# Nanobody substitutions against a VOC domain-containing protein

The target was a VOC domain-containing protein from Cyanophyceae.

Target sequence: MLPNPQPRFSGGSNIALKIPRFRFAKTVAFYRDTLRLPYLGQRDTSHVFQFGAMRLWLDEVPHYSQADVWLELSTNDLEGAVAYLTAAQTPVRDELEPLGDFRGHWISDPSGVVHLLSQNEEAQTV

Starting nanobody, numbered sequentially along the chain: QVQLVESGGGLVQPGRSLRLSCAASGYTIKDDSNAWYRQAPGKQRELVASIDIDGITYYADSVKGRFTISRDNGKNTVYLQMNSLKPEDTAVYYCNVVLRDYWGQGTQVTVSS

In silico complex, binder last:
Amino acid sequence: MLPNPQPRFSGGSNIALKIPRFRFAKTVAFYRDTLRLPYLGQRDTSHVFQFGAMRLWLDEVPHYSQADVWLELSTNDLEGAVAYLTAAQTPVRDELEPLGDFRGHWISDPSGVVHLLSQNEEAQTV
Amino acid sequence: QVQLVESGGGLVQPGRSLRLSCAASGYTIKDDSNAWYRQAPGKQRELVASIDIDGITYYADSVKGRFTISRDNGKNTVYLQMNSLKPEDTAVYYCNVVLRDYWGQGTQVTVSS
């Protein structure tokens, strides 16, 4: 593998819909019961479906007036990507939502679209 | 550190059975949904089966009735029982912890006469 000083980016495999509370139950029922997409389960208020090659996460947000879409970017070098993006005036936005023990950061593109920036790595480590 | 280690793959004849195991460490499997995916050469990775925290299961149409996902919370292990194997089941099988998005390294299943 050749060294590369600039981090590489690719589209990730997760999409989140941030859905207003007043539409949340109906939207979950739409995907689960009307479309009958493969339902992978629920954690807290998030419902997860297989969505083609991606996963679709339905998240309830209490005070939104309309739905929003959050995307994912994968990188080969998470720490380098954060430094690179910060220098390009795209600082991390980790105040938007806690990530717990997941290795990643939130960023916004110039249009304000939120992206999860995640490390492309194997699940096993030394 | 979280690890998922798949085992139980191998070369088998059509019509035979295999049982895949996914042993988890550094994480408690009952706290998330668990899934098995597979990827054949030249194809996208596809969902095979899942089990949520309440024990509700999903199966892809291509494996329904032949494969069974289960888990043993005492052993922190997820299983995939694969019966009546067909050549079309040949793939690398991966276990996955759904909401935390942890993946194993995969185990090869080859069904060939």

All structures and binding outcomes described here were computed predictions, not measurements.

## L99->F

The first variant replaced binder L99 in CDR3. The starting design could not be placed reliably on the target, so the leucine had no assignable contacts. The modelled interaction got stronger, and this variant became the baseline. F99 lay against target G41, Q42, R43, V48 and W57, suggesting that a broad aromatic ring could anchor the loop on these strands.

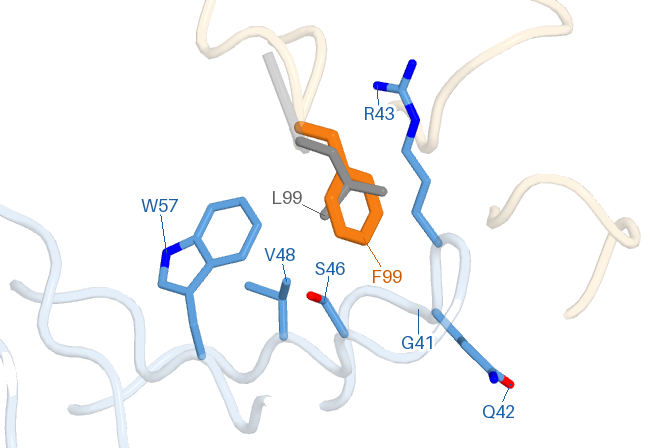
L99->F, with the old side chain in gray, the new one in orange, and target G41, Q42, R43, S46, V48 and W57 in blue. Here and below, any dashes link polar atoms that lie close in one sampled model; the text counts only contacts that most of the models share.

## F99->Y

This substitution added a hydroxyl to the ring covering target G41, Q42, R43, V48 and W57. The variant scored level with the baseline, and F99 stayed. Y99 touched only target R43 and W57, while binder S50 gained contact with target L40. Either ring apparently served.

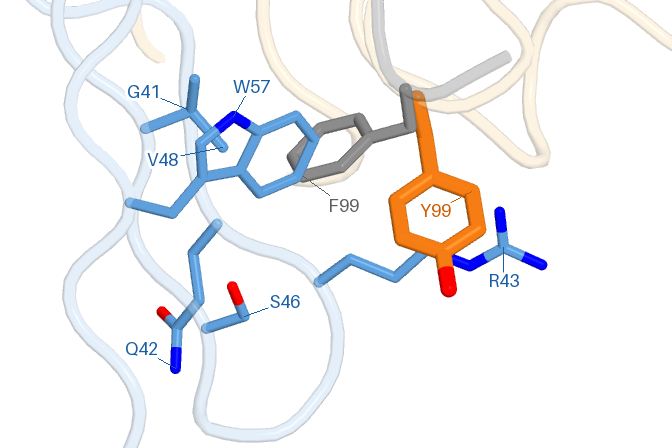
F99->Y beside target G41, Q42, R43, S46, V48 and W57.

## D32->E

Binder D32 in CDR1, which formed a salt bridge with target R43, was lengthened to glutamate. The result was inferior by the score and was dropped. E32 kept the charge but had no stable target contact, so the bridge probably depended on side-chain length too.

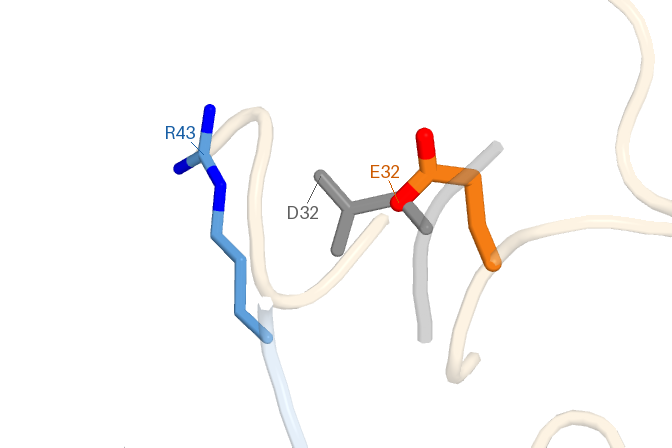
D32->E with target R43.

## F99->N

Asparagine replaced the binder ring that rested on the target patch around V48 and W57. The calculation strongly disfavored this variant, and no reliable binding arrangement emerged. A short polar amide presumably offered too little nonpolar surface to hold the loop there.

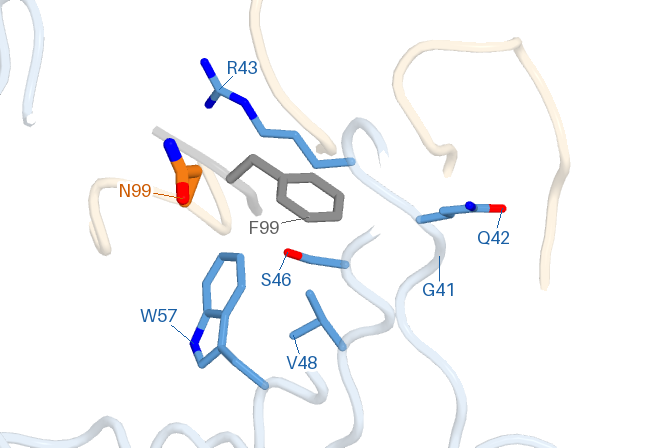
F99->N with target residues including R43, V48 and W57.

## D31->R

The charge was reversed at binder D31, a CDR1 residue that only grazed target R43. The variant was predicted to bind more weakly, so D31 was kept. R31 found no lasting partner, and its positive charge may have been unwelcome near the target arginine.

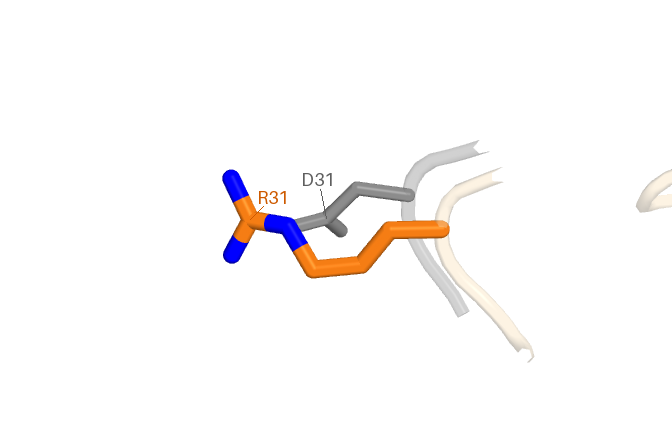
D31->R, with no target residue near enough to be drawn.

## D32->N

Binder D32, the salt-bridge partner of target R43, was changed to its neutral amide. This variant scored below the baseline. N32 made no persistent target contact, although binder L47 picked up target P38. Since the two side chains are similar in size, the lost charge was the likely cause.

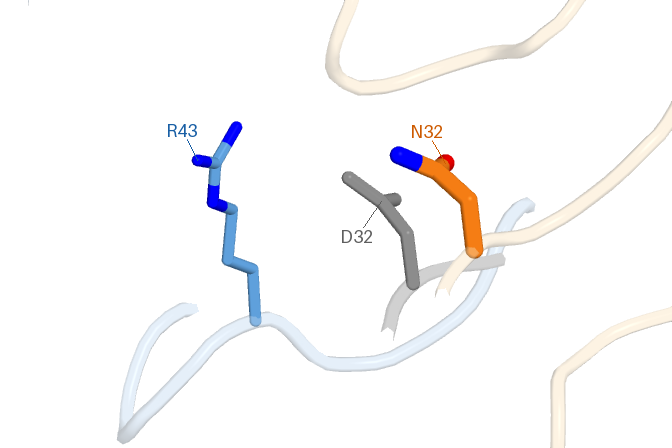
D32->N shown with target R43.

## F99->R

Arginine took the place of binder F99, whose contacts included target R43, V48 and W57. The modelled interaction got much weaker, and the nanobody's position became uncertain. A flexible cation probably suited neither the nonpolar patch nor the neighboring target arginine.

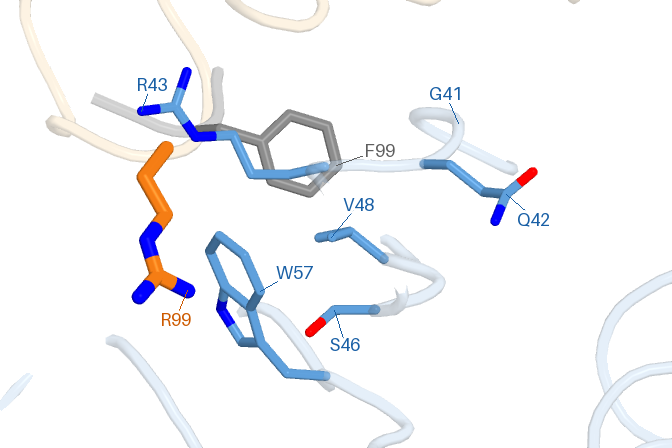
F99->R near target residues including R43, V48 and W57.

## F99->I

Isoleucine was substituted for the ring spanning target G41, Q42, R43, V48 and W57. The calculation disfavored it. I99 kept the last three contacts, and binder R100 came close to the like-charged target R43. Reduced coverage and repulsion may both have contributed.

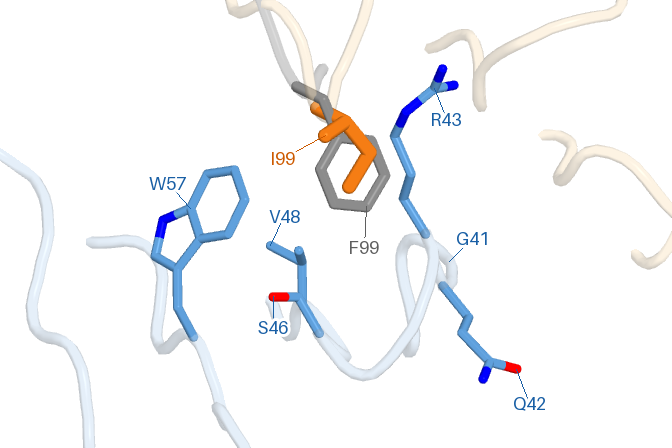
F99->I with target G41, Q42, R43, S46, V48 and W57.

## R100->D

Binder R100 in CDR3, in marginal contact with target R43, was changed to aspartate. This variant was predicted to bind far more tightly and became the baseline, carrying F99 and D100. D100 formed a salt bridge with target R43, plausibly turning a repulsion into an attraction.

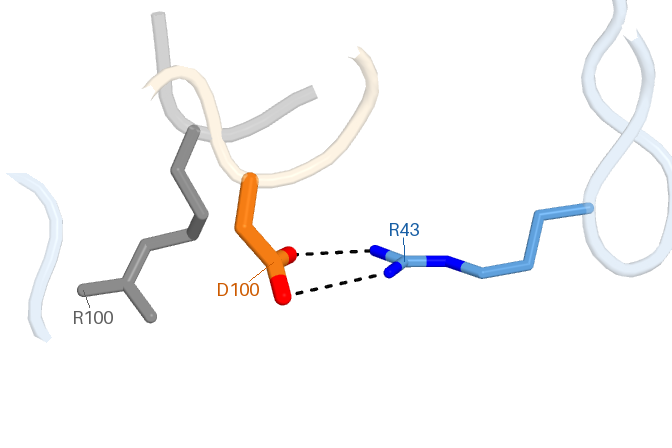
R100->D beside target R43.

## Y27->Q

Glutamine replaced binder Y27 in CDR1, which only brushed target R43. The calculation had no clear preference, and Y27 was retained. Q27 had no steady contact, consistent with a peripheral position that contributed little.

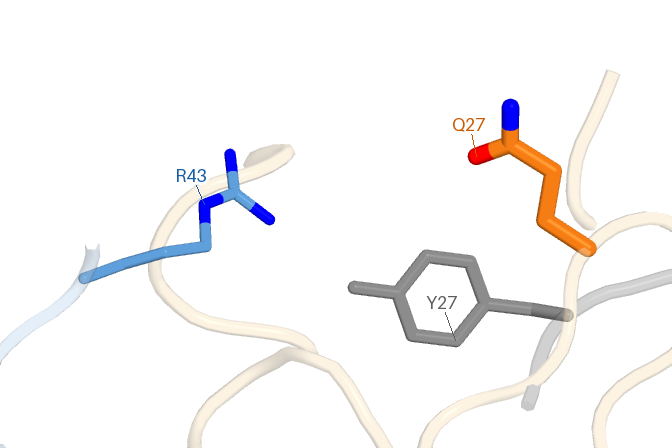
Y27->Q with target R43.

## S33->N

Binder S33 in CDR1, hydrogen-bonded to the backbone of target L40, was enlarged to asparagine. The variant was inferior by the score. N33 bonded to the backbones of target L40 and Q42, but other contacts shifted. Binder Y37, L47 and S50 gained contacts with target L40, P38 and Y39, respectively, while binder L47, I53 and F99 lost theirs with target Q50, R43 and G41. The larger residue may have nudged the nanobody into a poorer overall fit.

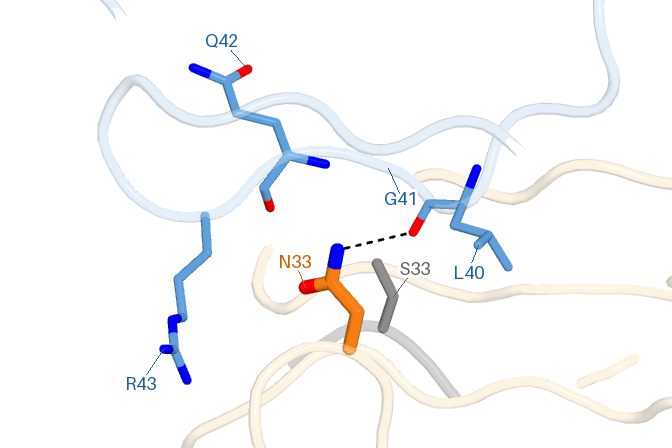
S33->N alongside target L40, G41, Q42 and R43.

## V98->Y

Tyrosine replaced binder V98 in CDR3, which sat against target L40 and V48 and hydrogen-bonded through its backbone to target R55. The variant scored far below the baseline. No dependable complex was predicted, possibly because the ring was too large for the space valine occupied.

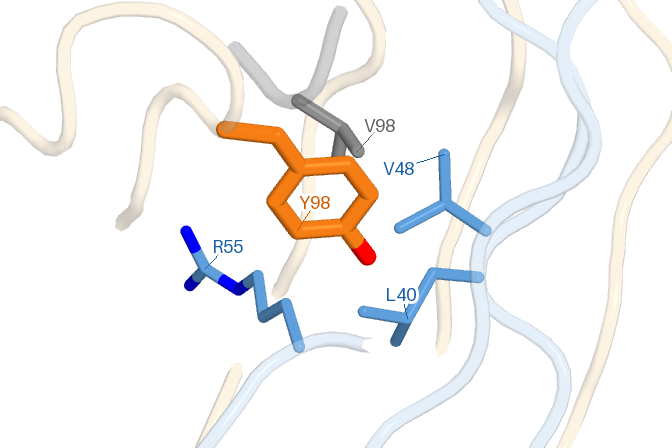
V98->Y among target L40, V48 and R55.

## D32->I

Binder D32, still paired with target R43, was exchanged for isoleucine. Predicted binding was much weaker, and the nanobody had no well-defined placement. A branched hydrocarbon could not form the salt bridge and may also have disturbed CDR1.

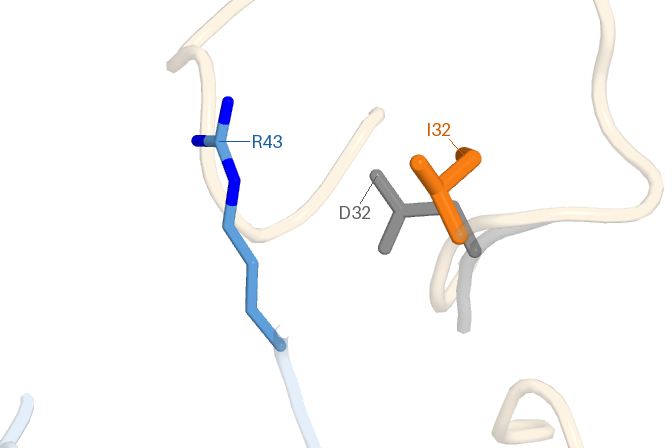
D32->I together with target R43.

## F99->Q

Glutamine replaced binder F99, which in this baseline touched target G41, Q42, R43, S46, V48 and W57. The modelled interaction got weaker. Q99 still reached target R43 and W57 and hydrogen-bonded to the backbone of target S46, but that bond apparently did not repay the lost packing.

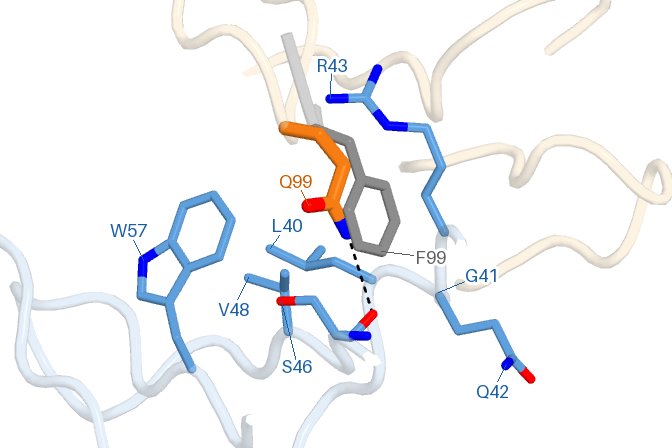
F99->Q with target residues including R43, S46 and W57.

## F99->D

Aspartate was put in place of the ring lying across target R43, V48 and W57. This variant was far inferior by the score and could not be positioned with confidence. Despite the nearby target arginine, this position seemed to need packing surface more than negative charge.

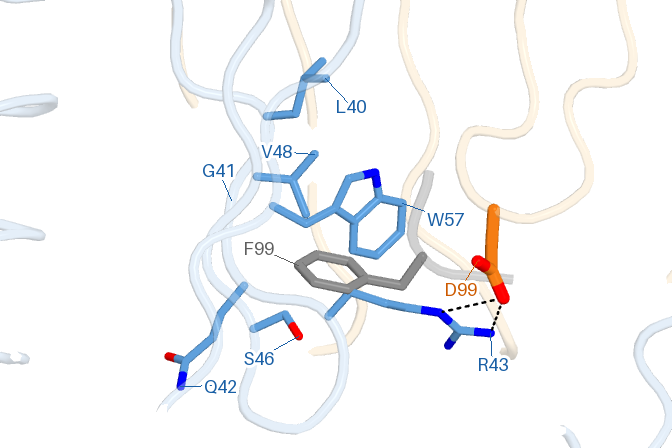
F99->D near target residues including R43, V48 and W57.

## S50->N

Binder S50 in CDR2, which lightly touched target Y39 and L40, was changed to asparagine. The calculation favored the variant, and N50 joined F99 and D100 in the baseline. N50 rested against target L40 and hydrogen-bonded to its backbone, while binder V98 gained packing against target R55. The longer side chain probably closed a gap that serine had left.

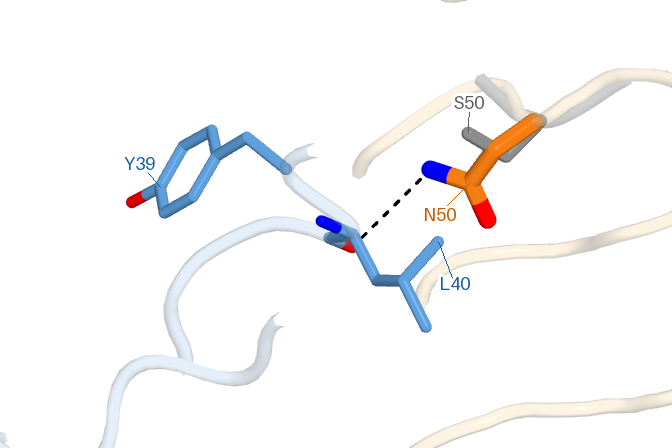
S50->N beside target Y39 and L40.

## D52->G

This substitution removed the side chain of binder D52 in CDR2, which lay against target G41. Predicted binding was essentially unchanged, and D52 stayed. G52 made no stable contact, and binder V98 lost its packing against target R55, suggesting that neither contact was decisive.

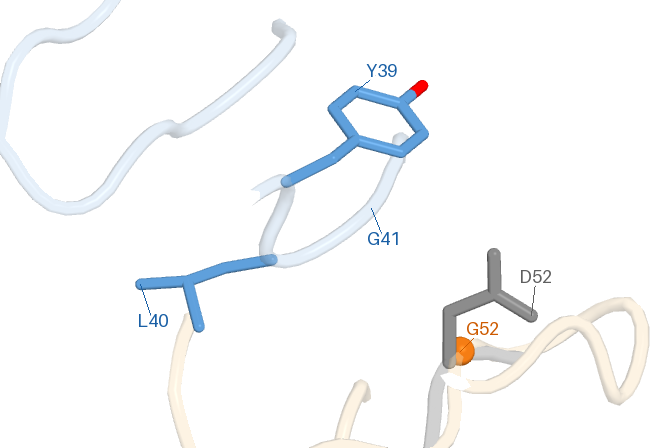
D52->G with target Y39, L40 and G41.

## F99->L

The original leucine was restored at binder position 99, where the ring contacted target G41, Q42, R43, S46, V48 and W57. The variant scored below the baseline. L99 no longer reached target G41 or S46, and binder I53 and V98 lost their packing against target R43 and V48, respectively. The ring therefore seemed to help seat other binder residues as well.

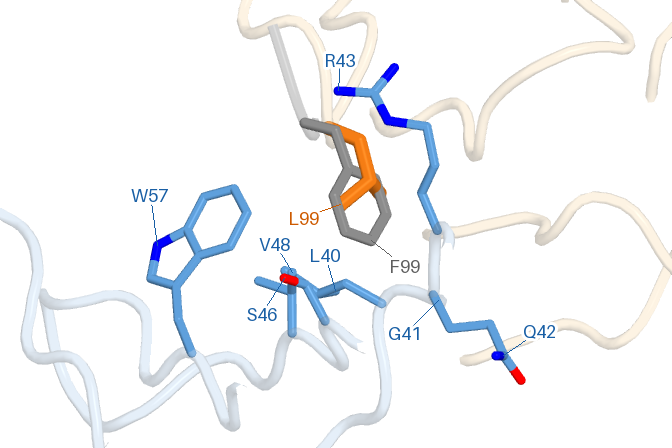
F99->L with target L40, G41, Q42, R43, S46, V48 and W57.

## S50->N, L99->F and R100->D together

The best design carried these three substitutions. It was far superior to the starting nanobody by the score, and its interface was confidently predicted.

Final sequence: QVQLVESGGGLVQPGRSLRLSCAASGYTIKDDSNAWYRQAPGKQRELVANIDIDGITYYADSVKGRFTISRDNGKNTVYLQMNSLKPEDTAVYYCNVVFDDYWGQGTQVTVSS

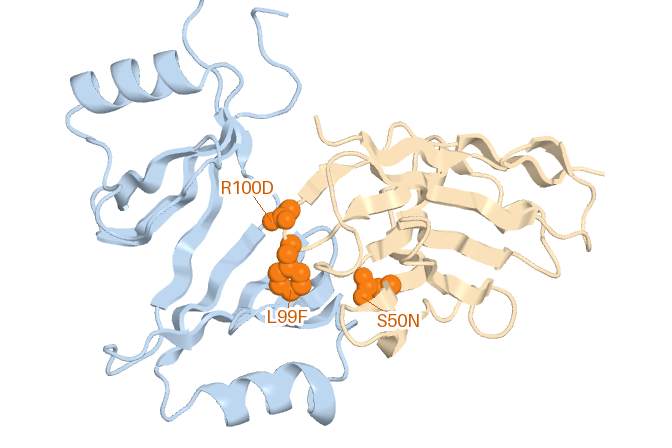
The whole final complex, with the target in pale blue, the binder in pale orange and the side chains changed from the start as orange spheres.

## What the predictions favored

The calculations favored an aromatic ring at binder position 99, covering the target strands around R43, V48 and W57. Phenylalanine and tyrosine did about equally well. Leucine, isoleucine and glutamine were disfavored, and asparagine, aspartate and arginine strongly so. At binder position 98, compact valine suited target L40 and V48 far better than bulky tyrosine.

Around target R43, the predictions favored negative charge, with aspartates at binder positions 32 and 100 both forming salt bridges. At position 32, even glutamate or asparagine fell short, and isoleucine fell far short. Arginine was best avoided at binder positions 31 and 100.

The backbone of target L40 was best met by polar side chains of suitable length: serine at binder position 33 and asparagine at 50. The same serine-to-asparagine substitution was disfavored at the first and favored at the second, so an added hydrogen bond did not guarantee tighter predicted binding.

In the final model, binder Y37 and N96 also hydrogen-bonded to target R55, and binder D101 formed a salt bridge with it. Binder L47 lay against target L40 and Q50, and binder Y58 against target P38. These positions were never varied, so their preferences remained unknown. Binder Y27 and D52 each tolerated the one substitution tried.